# Editing a minibinder against a VapC family toxin

Target, a type II toxin-antitoxin system VapC family toxin from Desulfolutivibrio (possibly one domain of it): MVGSINSAIDTNVLLDVLIPNSRFALASLECLESAAKEGSLLVGEMVFAELSAHFPTLAALRGFLEAGTIAYVPSDHVALHEAGMAWKTLCTRRDAQNAAIPRHVVADLLIGAHARRHAHRLITRDRGFYRDYFHGLTILDPSVAQPPR

Starting binder, 89 residues: NREEFFEPAIERAQRAWLAFMGDEGEFEDAKEEVEEIEEEFEEAFEEEEEEDDEETEREKSLYKFLMRMMLKALKGAEEEQREEEEEEQ

Modelled complex:
Amino acid sequence: MVGSINSAIDTNVLLDVLIPNSRFALASLECLESAAKEGSLLVGEMVFAELSAHFPTLAALRGFLEAGTIAYVPSDHVALHEAGMAWKTLCTRRDAQNAAIPRHVVADLLIGAHARRHAHRLITRDRGFYRDYFHGLTILDPSVAQPPR
Amino acid sequence: NREEFFEPAIERAQRAWLAFMGDEGEFEDAKEEVEEIEEEFEEAFEEEEEEDDEETEREKSLYKFLMRMMLKALKGAEEEQREEEEEEQ
Repeated sequence: MVGSINSAIDTNVLLDVLIPNSRFALASLECLESAAKEGSLLVGEMVFAELSAHFPTLAALRGFLEAGTIAYVPSDHVALHEAGMAWKTLCTRRDAQNAAIPRHVVADLLIGAHARRHAHRLITRDRGFYRDYFHGLTILDPSVAQPPR
Repeated sequence: NREEFFEPAIERAQRAWLAFMGDEGEFEDAKEEVEEIEEEFEEAFEEEEEEDDEETEREKSLYKFLMRMMLKALKGAEEEQREEEEEEQ
């Protein structure tokens, strides 16, 4: 049986580990550690950029990711196209609801498309949004996962 | 158990990281705090060795995972700070 399951990681999960007093710190850390044993961990360009705001230098961010065995894997053109199509869907829905329409591609759509294209699942605490726009994307939400035993 | 040990240790490591990120630049304090926590971990779990149950072994693995990430990030930041100080001379 092939046991490798690759996981893309959303920014909020990594920030749970870094920021004090997060009620999800232990759950997110457990999820990351378990996922690292099951396969590769990776982040795309949007998560990398969002994380950068929380590290004083590139070397610090790279060290953090390296030690966590988290690879940087950029989106390919298929992932980017899928993000744009998801954005078209979002704009259509908001127009039908008379809600504000974003002027730019929403970062979470890039993250979801990247995860569906480059990984087997996305680890995130925002499961509802990704299910609405990325059917078939497996979501692992640390906030609802039960620890073993 | 995990709430009694790992949550306080995790919070200490996170506070050390935030002190490093603060405007005052307290990098040496943050690095020393993380190293202190690592030493406390090794001392505490070396005494409970032969028949660690599955929960204790998982907790040790989780703590080591956190420690690796935090220490490596701090070492990266320290290296760049040293390079900046040399350029200002």

Nothing here was measured in an experiment; all structures and binding effects were computational predictions.

Binder helix 1 met the target's V17, L18, P20 and L26 and its H54–P56 stretch. Binder helix 3 ran across the target's helical L29–E33 and G63–G68 surfaces, reaching T57 and A59. A script chose the changes, all in the binder. Each design was built on and compared with the best so far, called the template, which was initially the starting binder.

## Design 1: F65R

F65R was predicted to be damaging. The binder's F65, in helix 3, had rested against target L29, L32, E33 and G68. The variant could not be placed reliably, so its contacts were unknown. Replacing a ring with a flexible, charged side chain may have cost nonpolar contact in this template, which was kept.

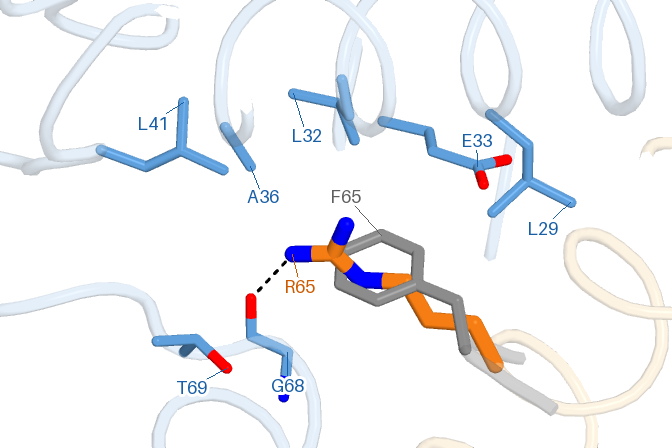
F65R near target L29, L32, E33 and G68, with the old side chain gray, the new one orange and target residues blue. The close-ups each come from a single predicted structure, whose polar contacts are dashed; the text counts only contacts that most of the models share.

## Design 2: R2M/F65L/M69K

R2M/F65L/M69K underperformed in silico by a wide margin and was dropped. Binder R2 had formed a salt bridge with target E30, while M69 had lain against target F64, A67 and G68. No dependable complex emerged. Losing the charge pair, shrinking F65 and bringing lysine to a nonpolar patch were all possible causes.

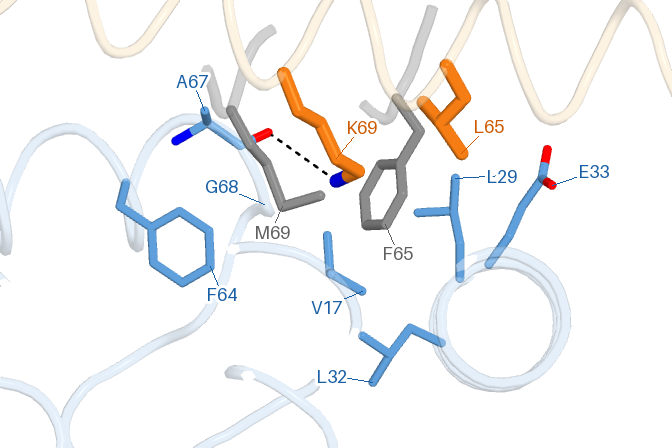
F65L and M69K with target L29, L32, E33, F64, A67 and G68.

## Design 3: M21F/F65Y/A77G

M21F/F65Y/A77G was predicted to be tolerated, leaving the template unchanged. Binder Y65 kept the phenylalanine's contacts and added a hydrogen bond to the backbone of target G68, as its hydroxyl allowed. Binder F21 retained target H54 but lost P56, and G77 only grazed the surface. The salt bridge from binder R58 to target E30 also disappeared, so gains and losses may have cancelled.

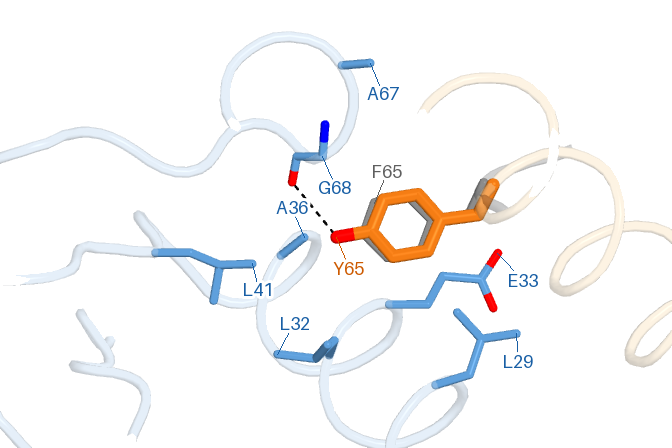
F65Y beside target L29, L32, E33 and G68.

## Design 4: E7Y/R15L/F65G/E80A

E7Y/R15L/F65G/E80A was expected to hurt and was not kept. Binder E7 and R15 had made only glancing contact, but E80 had touched target T57 and A59 and hydrogen-bonded to the A59 backbone. The new arrangement was uncertain. Stripping the ring from F65 and the polar group from E80 offered likely explanations, neither tested separately.

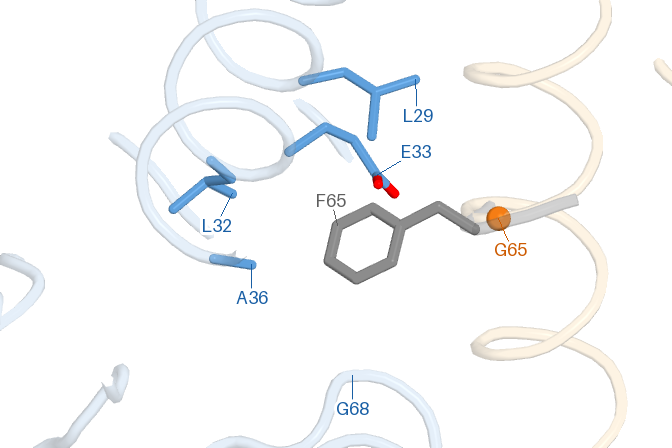
F65G with target L29, L32, E33 and G68.

## Design 5: I10M/R58Q/F65W/A73G

The template stayed in place after I10M/R58Q/F65W/A73G underperformed in silico. Binder I10 had been peripheral, whereas R58 had paired with target E30 and A73 had touched target F64. With no trustworthy placement, the cause remained open: tryptophan may have crowded its site, or glycine may have loosened helix 3.

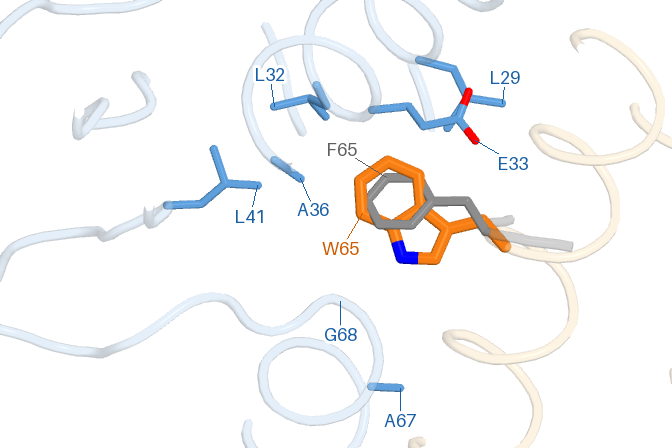
F65W among target L29, L32, E33 and G68.

## Design 6: M21A/E54P/E80Q

M21A/E54P/E80Q was predicted to be neutral and was not adopted. Binder A21 only brushed target H54 and P56, and position 54 of the binder stayed off the interface. Binder Q80 held target T57 but lost A59 and its hydrogen bond, and the binder's R58 lost its salt bridge. These contacts did not explain the level result.

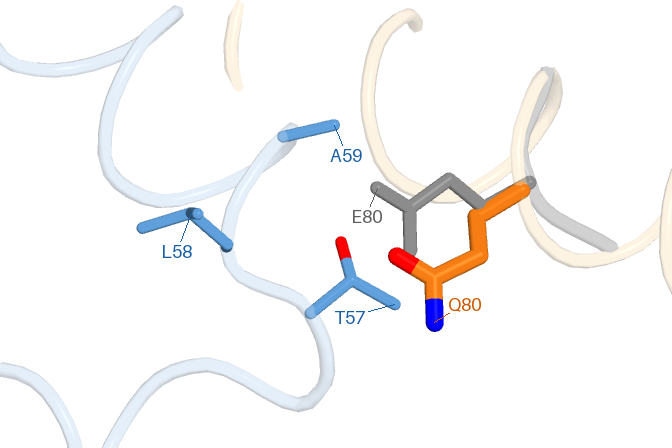
E80Q next to target T57, L58 and A59.

## Design 7: A77G

On its own, A77G was predicted to be damaging and was discarded. Binder A77 had lightly touched target P56, T57 and A60, and the variant gave no reliable complex. Glycine's flexibility may have unsettled helix 3, although the same change had been tolerated in design 3, where its partners perhaps compensated.

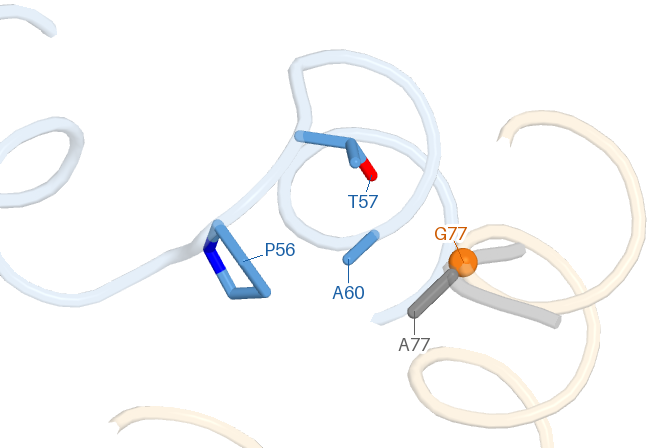
A77G near target P56, T57 and A60.

## Design 8: M21I

M21I underperformed the template in silico and was set aside. Binder M21 had lain against target H54 and P56; where isoleucine sat could not be established. Since phenylalanine and alanine had been tolerated in combinations, size alone seemed a poor explanation. Isoleucine's branching close to the backbone may have suited this helical position less well.

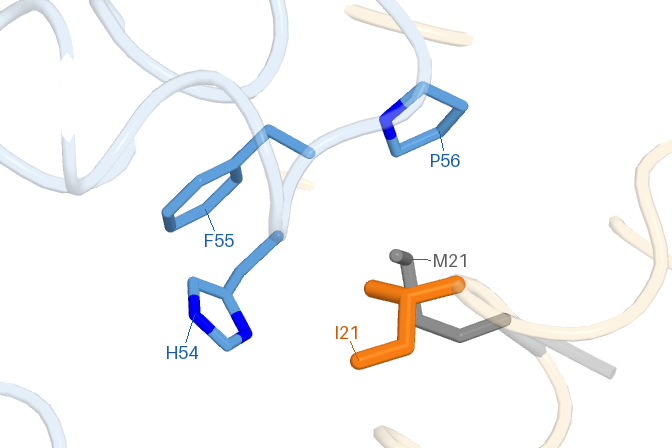
M21I with target H54, F55 and P56.

## Design 9: K72N

K72N was expected to make little difference, and the template stood. Binder N72 touched target G63 and A67 just as lysine had. Neither offered a charged partner, which suggested that the lysine's charge was dispensable.

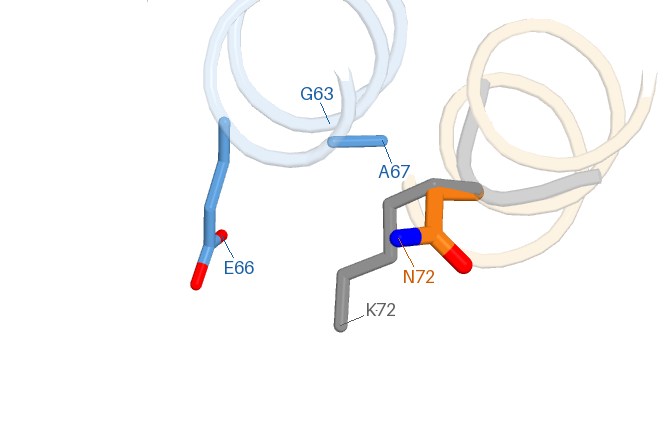
K72N alongside target G63, E66 and A67.

## Design 10: Q14H/L66Y/A73D

Q14H/L66Y/A73D was predicted to be severely damaging and went no further. Binder Q14 had hydrogen-bonded to the backbone of target V17, L66 had touched target L29, and A73 had faced target F64. The complex became uncertain. Placing aspartate against a nonpolar ring was a plausible cost, as were added bulk at binder position 66 and altered hydrogen bonding at 14.

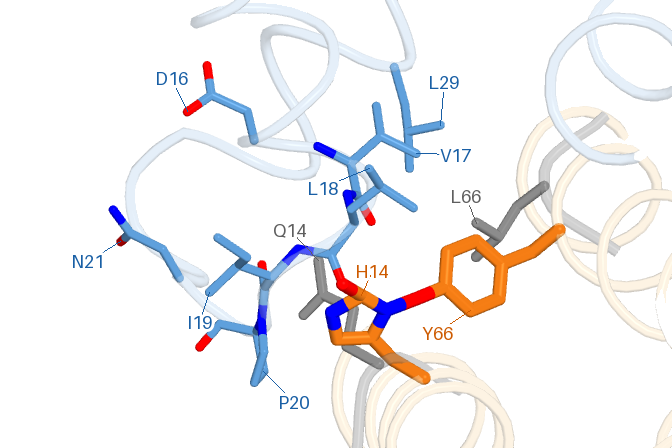
Q14H and L66Y with target V17, L18, P20 and L29.

## Design 11: L18K

L18K was predicted to be tolerated, without displacing the template. In binder helix 1, lysine met target P20 as leucine had. Its hydrocarbon stem probably supplied similar contact while leaving the charge exposed.

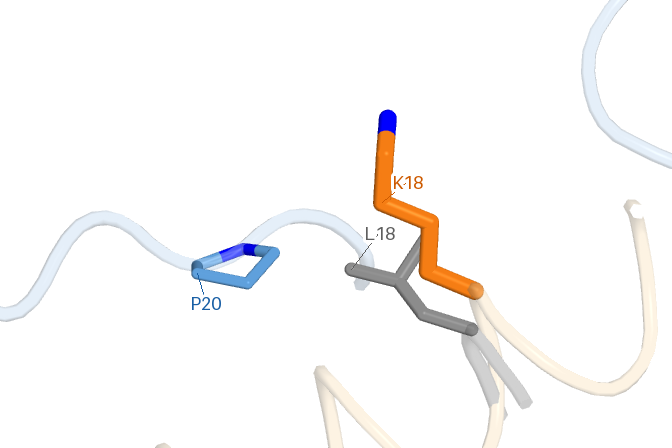
The binder's L18K beside target P20.

## Design 12: E24P/K72A/E80Q

E24P/K72A/E80Q outperformed the template in silico by a large margin and replaced it. Binder Q80 kept the glutamate's contacts, including the bond to the target's A59 backbone, and added a hydrogen bond to target T57. An amide can both donate and accept hydrogen bonds, which may have suited this spot.

Binder A72 retained target G63 but lost A67, P24 in helix 2 made no steady contact, and Q14 lost its bond to target V17. E80Q had also appeared in the neutral design 6, so the gain could be credited only to the combination.

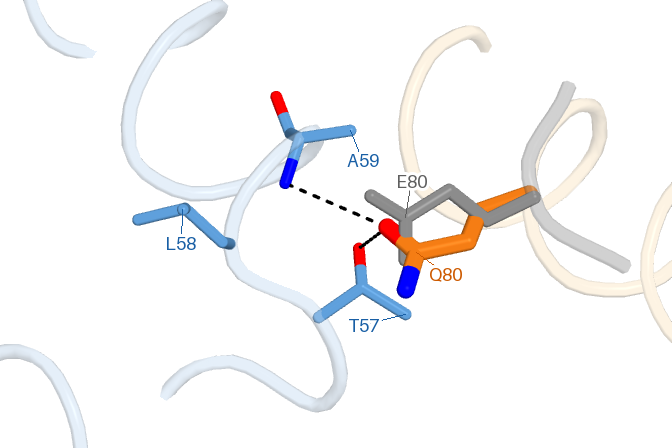
E80Q with target T57, L58 and A59.

## Design 13: F65M

F65M was expected to hurt, and design 12 remained the template. Binder M65 touched only target E33, giving up L29, L32 and G68. Binder Q14 regained its bond to target V17 and reached I19, apparently without compensating. Methionine seemed to provide neither the ring's coverage nor a polar interaction in exchange.

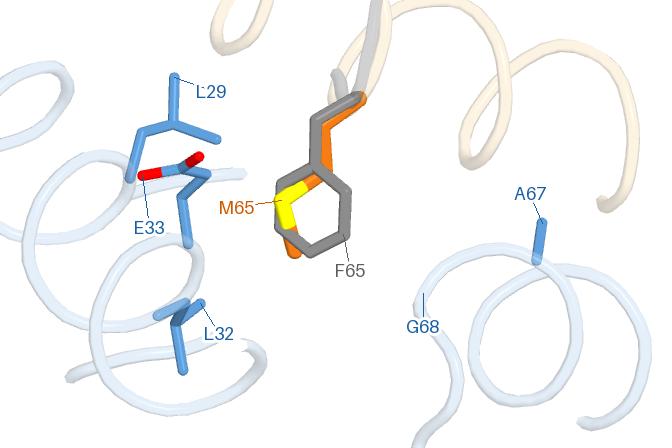
F65M near target L29, L32, E33 and G68.

## Design 14: R2E/L18F/L66I/A72T

R2E/L18F/L66I/A72T underperformed sharply in silico and was dropped. Binder position 2 had no steady contact before or after, F18 kept target P20, and I66 kept target V17 and L29. Binder T72 even added target A67, while Q14 bonded to target V17 and R15 reached P20. The contacts left the decline unexplained.

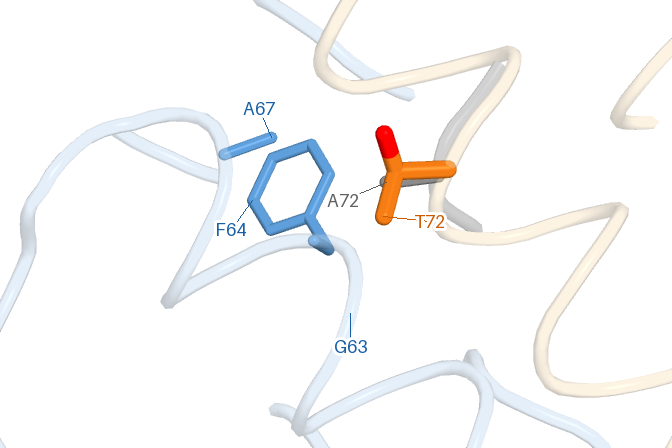
A72T against target G63, F64 and A67.

## Design 15: E3R/W17F/R58Y/F65R

E3R/W17F/R58Y/F65R was predicted to be advantageous and became the template. Binder R65 traded the ring's packing for a salt bridge with target E33 and a hydrogen bond to the G68 backbone, both suited to arginine's positive, hydrogen-donating tip. Binder R3 reached target L26, Y58 stayed against target E30, and the smaller F17 kept target L18 and F55 while releasing P56 and A60.

Elsewhere, binder E11 and Q14 gained hydrogen bonds to target N21 and V17, while binder S61 and Q80 lost theirs to target E33 and T57. F65R alone had been damaging in design 1, so its effect apparently depended on the surrounding sequence.

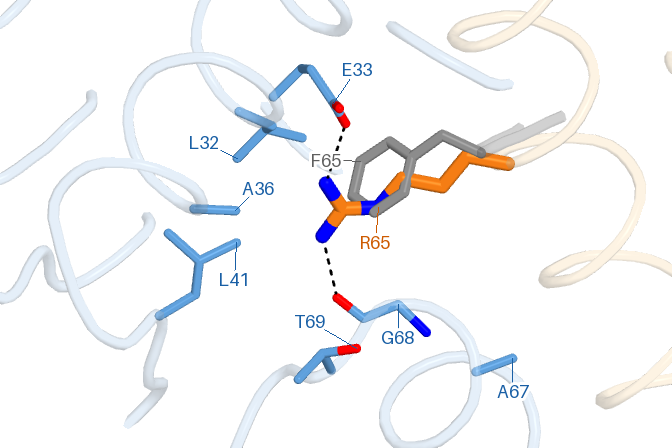
F65R with target L32, E33, A36 and G68.

## Design 16: Q81Y

Q81Y was expected to help and was carried forward as the new template. Binder Q81 had made no steady contact, whereas tyrosine lay against target T57. The binder's L18 also gained contact with the target's L18. The broad ring probably extended the interface near the end of helix 3.

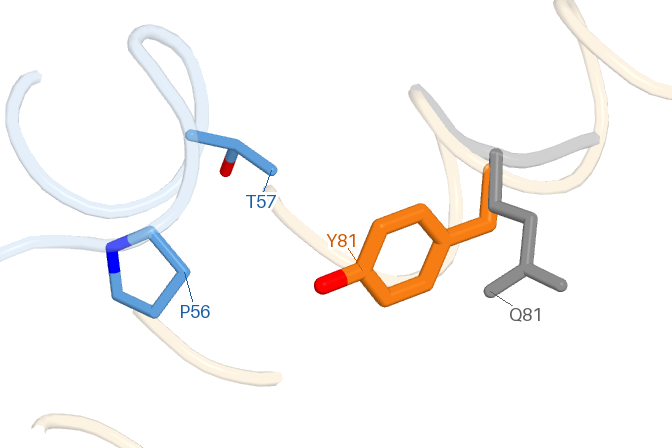
Q81Y beside target P56 and T57.

## Design 17: M69P

M69P was predicted to be damaging, so design 16 stayed. Binder P69 kept target F64 and G68 but lost A67. Binder R65 gained packing with target L29, L32 and E33, yet helix 1 lost contacts with target L18 and P20. Proline cannot donate a backbone hydrogen bond and may have distorted helix 3, shifting the binder.

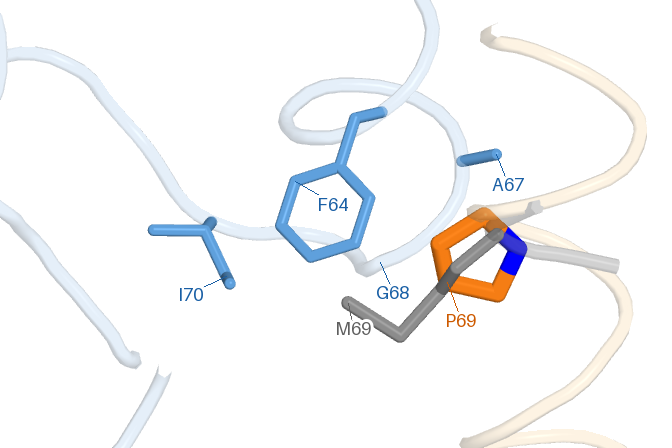
M69P with target F64, A67 and G68.

## Design 18: E11Y/M69F/A73L/G76M

E11Y/M69F/A73L/G76M fell far short of the template in silico and was not kept. Binder E11 had touched target P20 and N21, while M69, A73 and G76 had faced the target's A59–G68 helix. No reliable placement was found. Enlarging these neighbouring side chains may have held the helices apart, though no single change could be blamed.

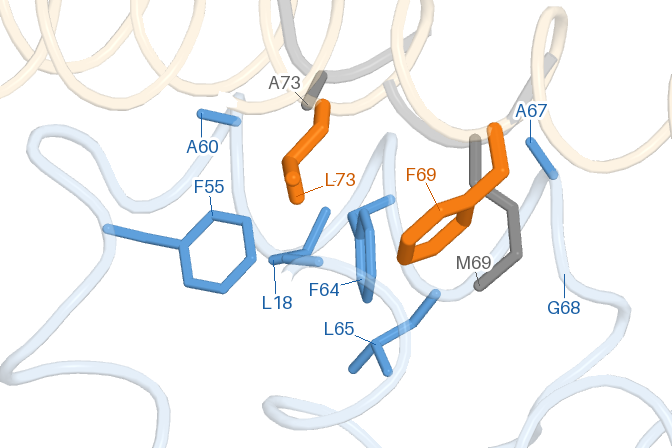
M69F and A73L, laid onto the earlier design's pose, near target A60, F64, A67 and G68.

## The resulting binder

Design 16 was the best overall. It carried E3R/W17F/E24P/R58Y/F65R/K72A/E80Q/Q81Y, far outperformed the starting binder in silico and had a confidently predicted interface.

Final sequence: NRREFFEPAIERAQRAFLAFMGDPGEFEDAKEEVEEIEEEFEEAFEEEEEEDDEETEYEKSLYKRLMRMMLAALKGAEEQYREEEEEEQ

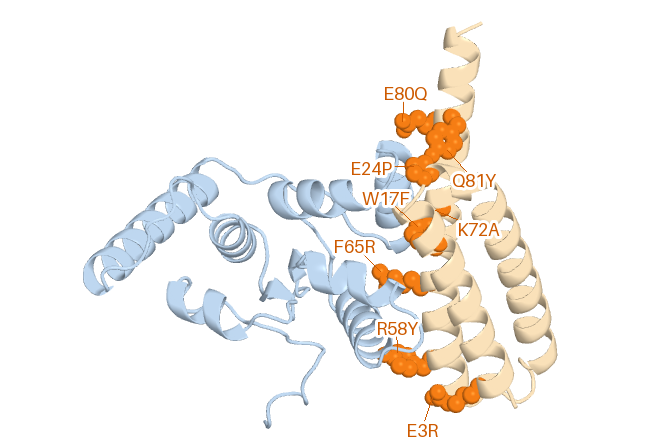
The whole final complex, with the target pale blue, the binder pale orange and side chains that differ from the start as orange spheres.

## What the predictions favored

The favored binder covered the target's nonpolar surfaces with hydrophobic side chains. Binder F17, L18, F20 and M21 lay over target L18, P20 and H54–P56. Binder L62 and L66 covered target L29, while M69 and the small A73 met target F64.

Polar groups were placed where they had partners: binder Q14 at the backbone of target V17, and Q80 at that of A59. Binder position 65 suited either a phenyl-type ring across target L29 and L32 or, in the later sequence, arginine reaching target E33 and G68. Tyrosine at binder position 81, against target T57, was the only improvement isolated to a single change. Binder positions 18 and 72 allowed some variety.

The predictions argued against M21I, F65M, M69P and A77G alone. Less directly, they discouraged charge or extra bulk at binder positions 69 and 73, which were tested that way only in combinations.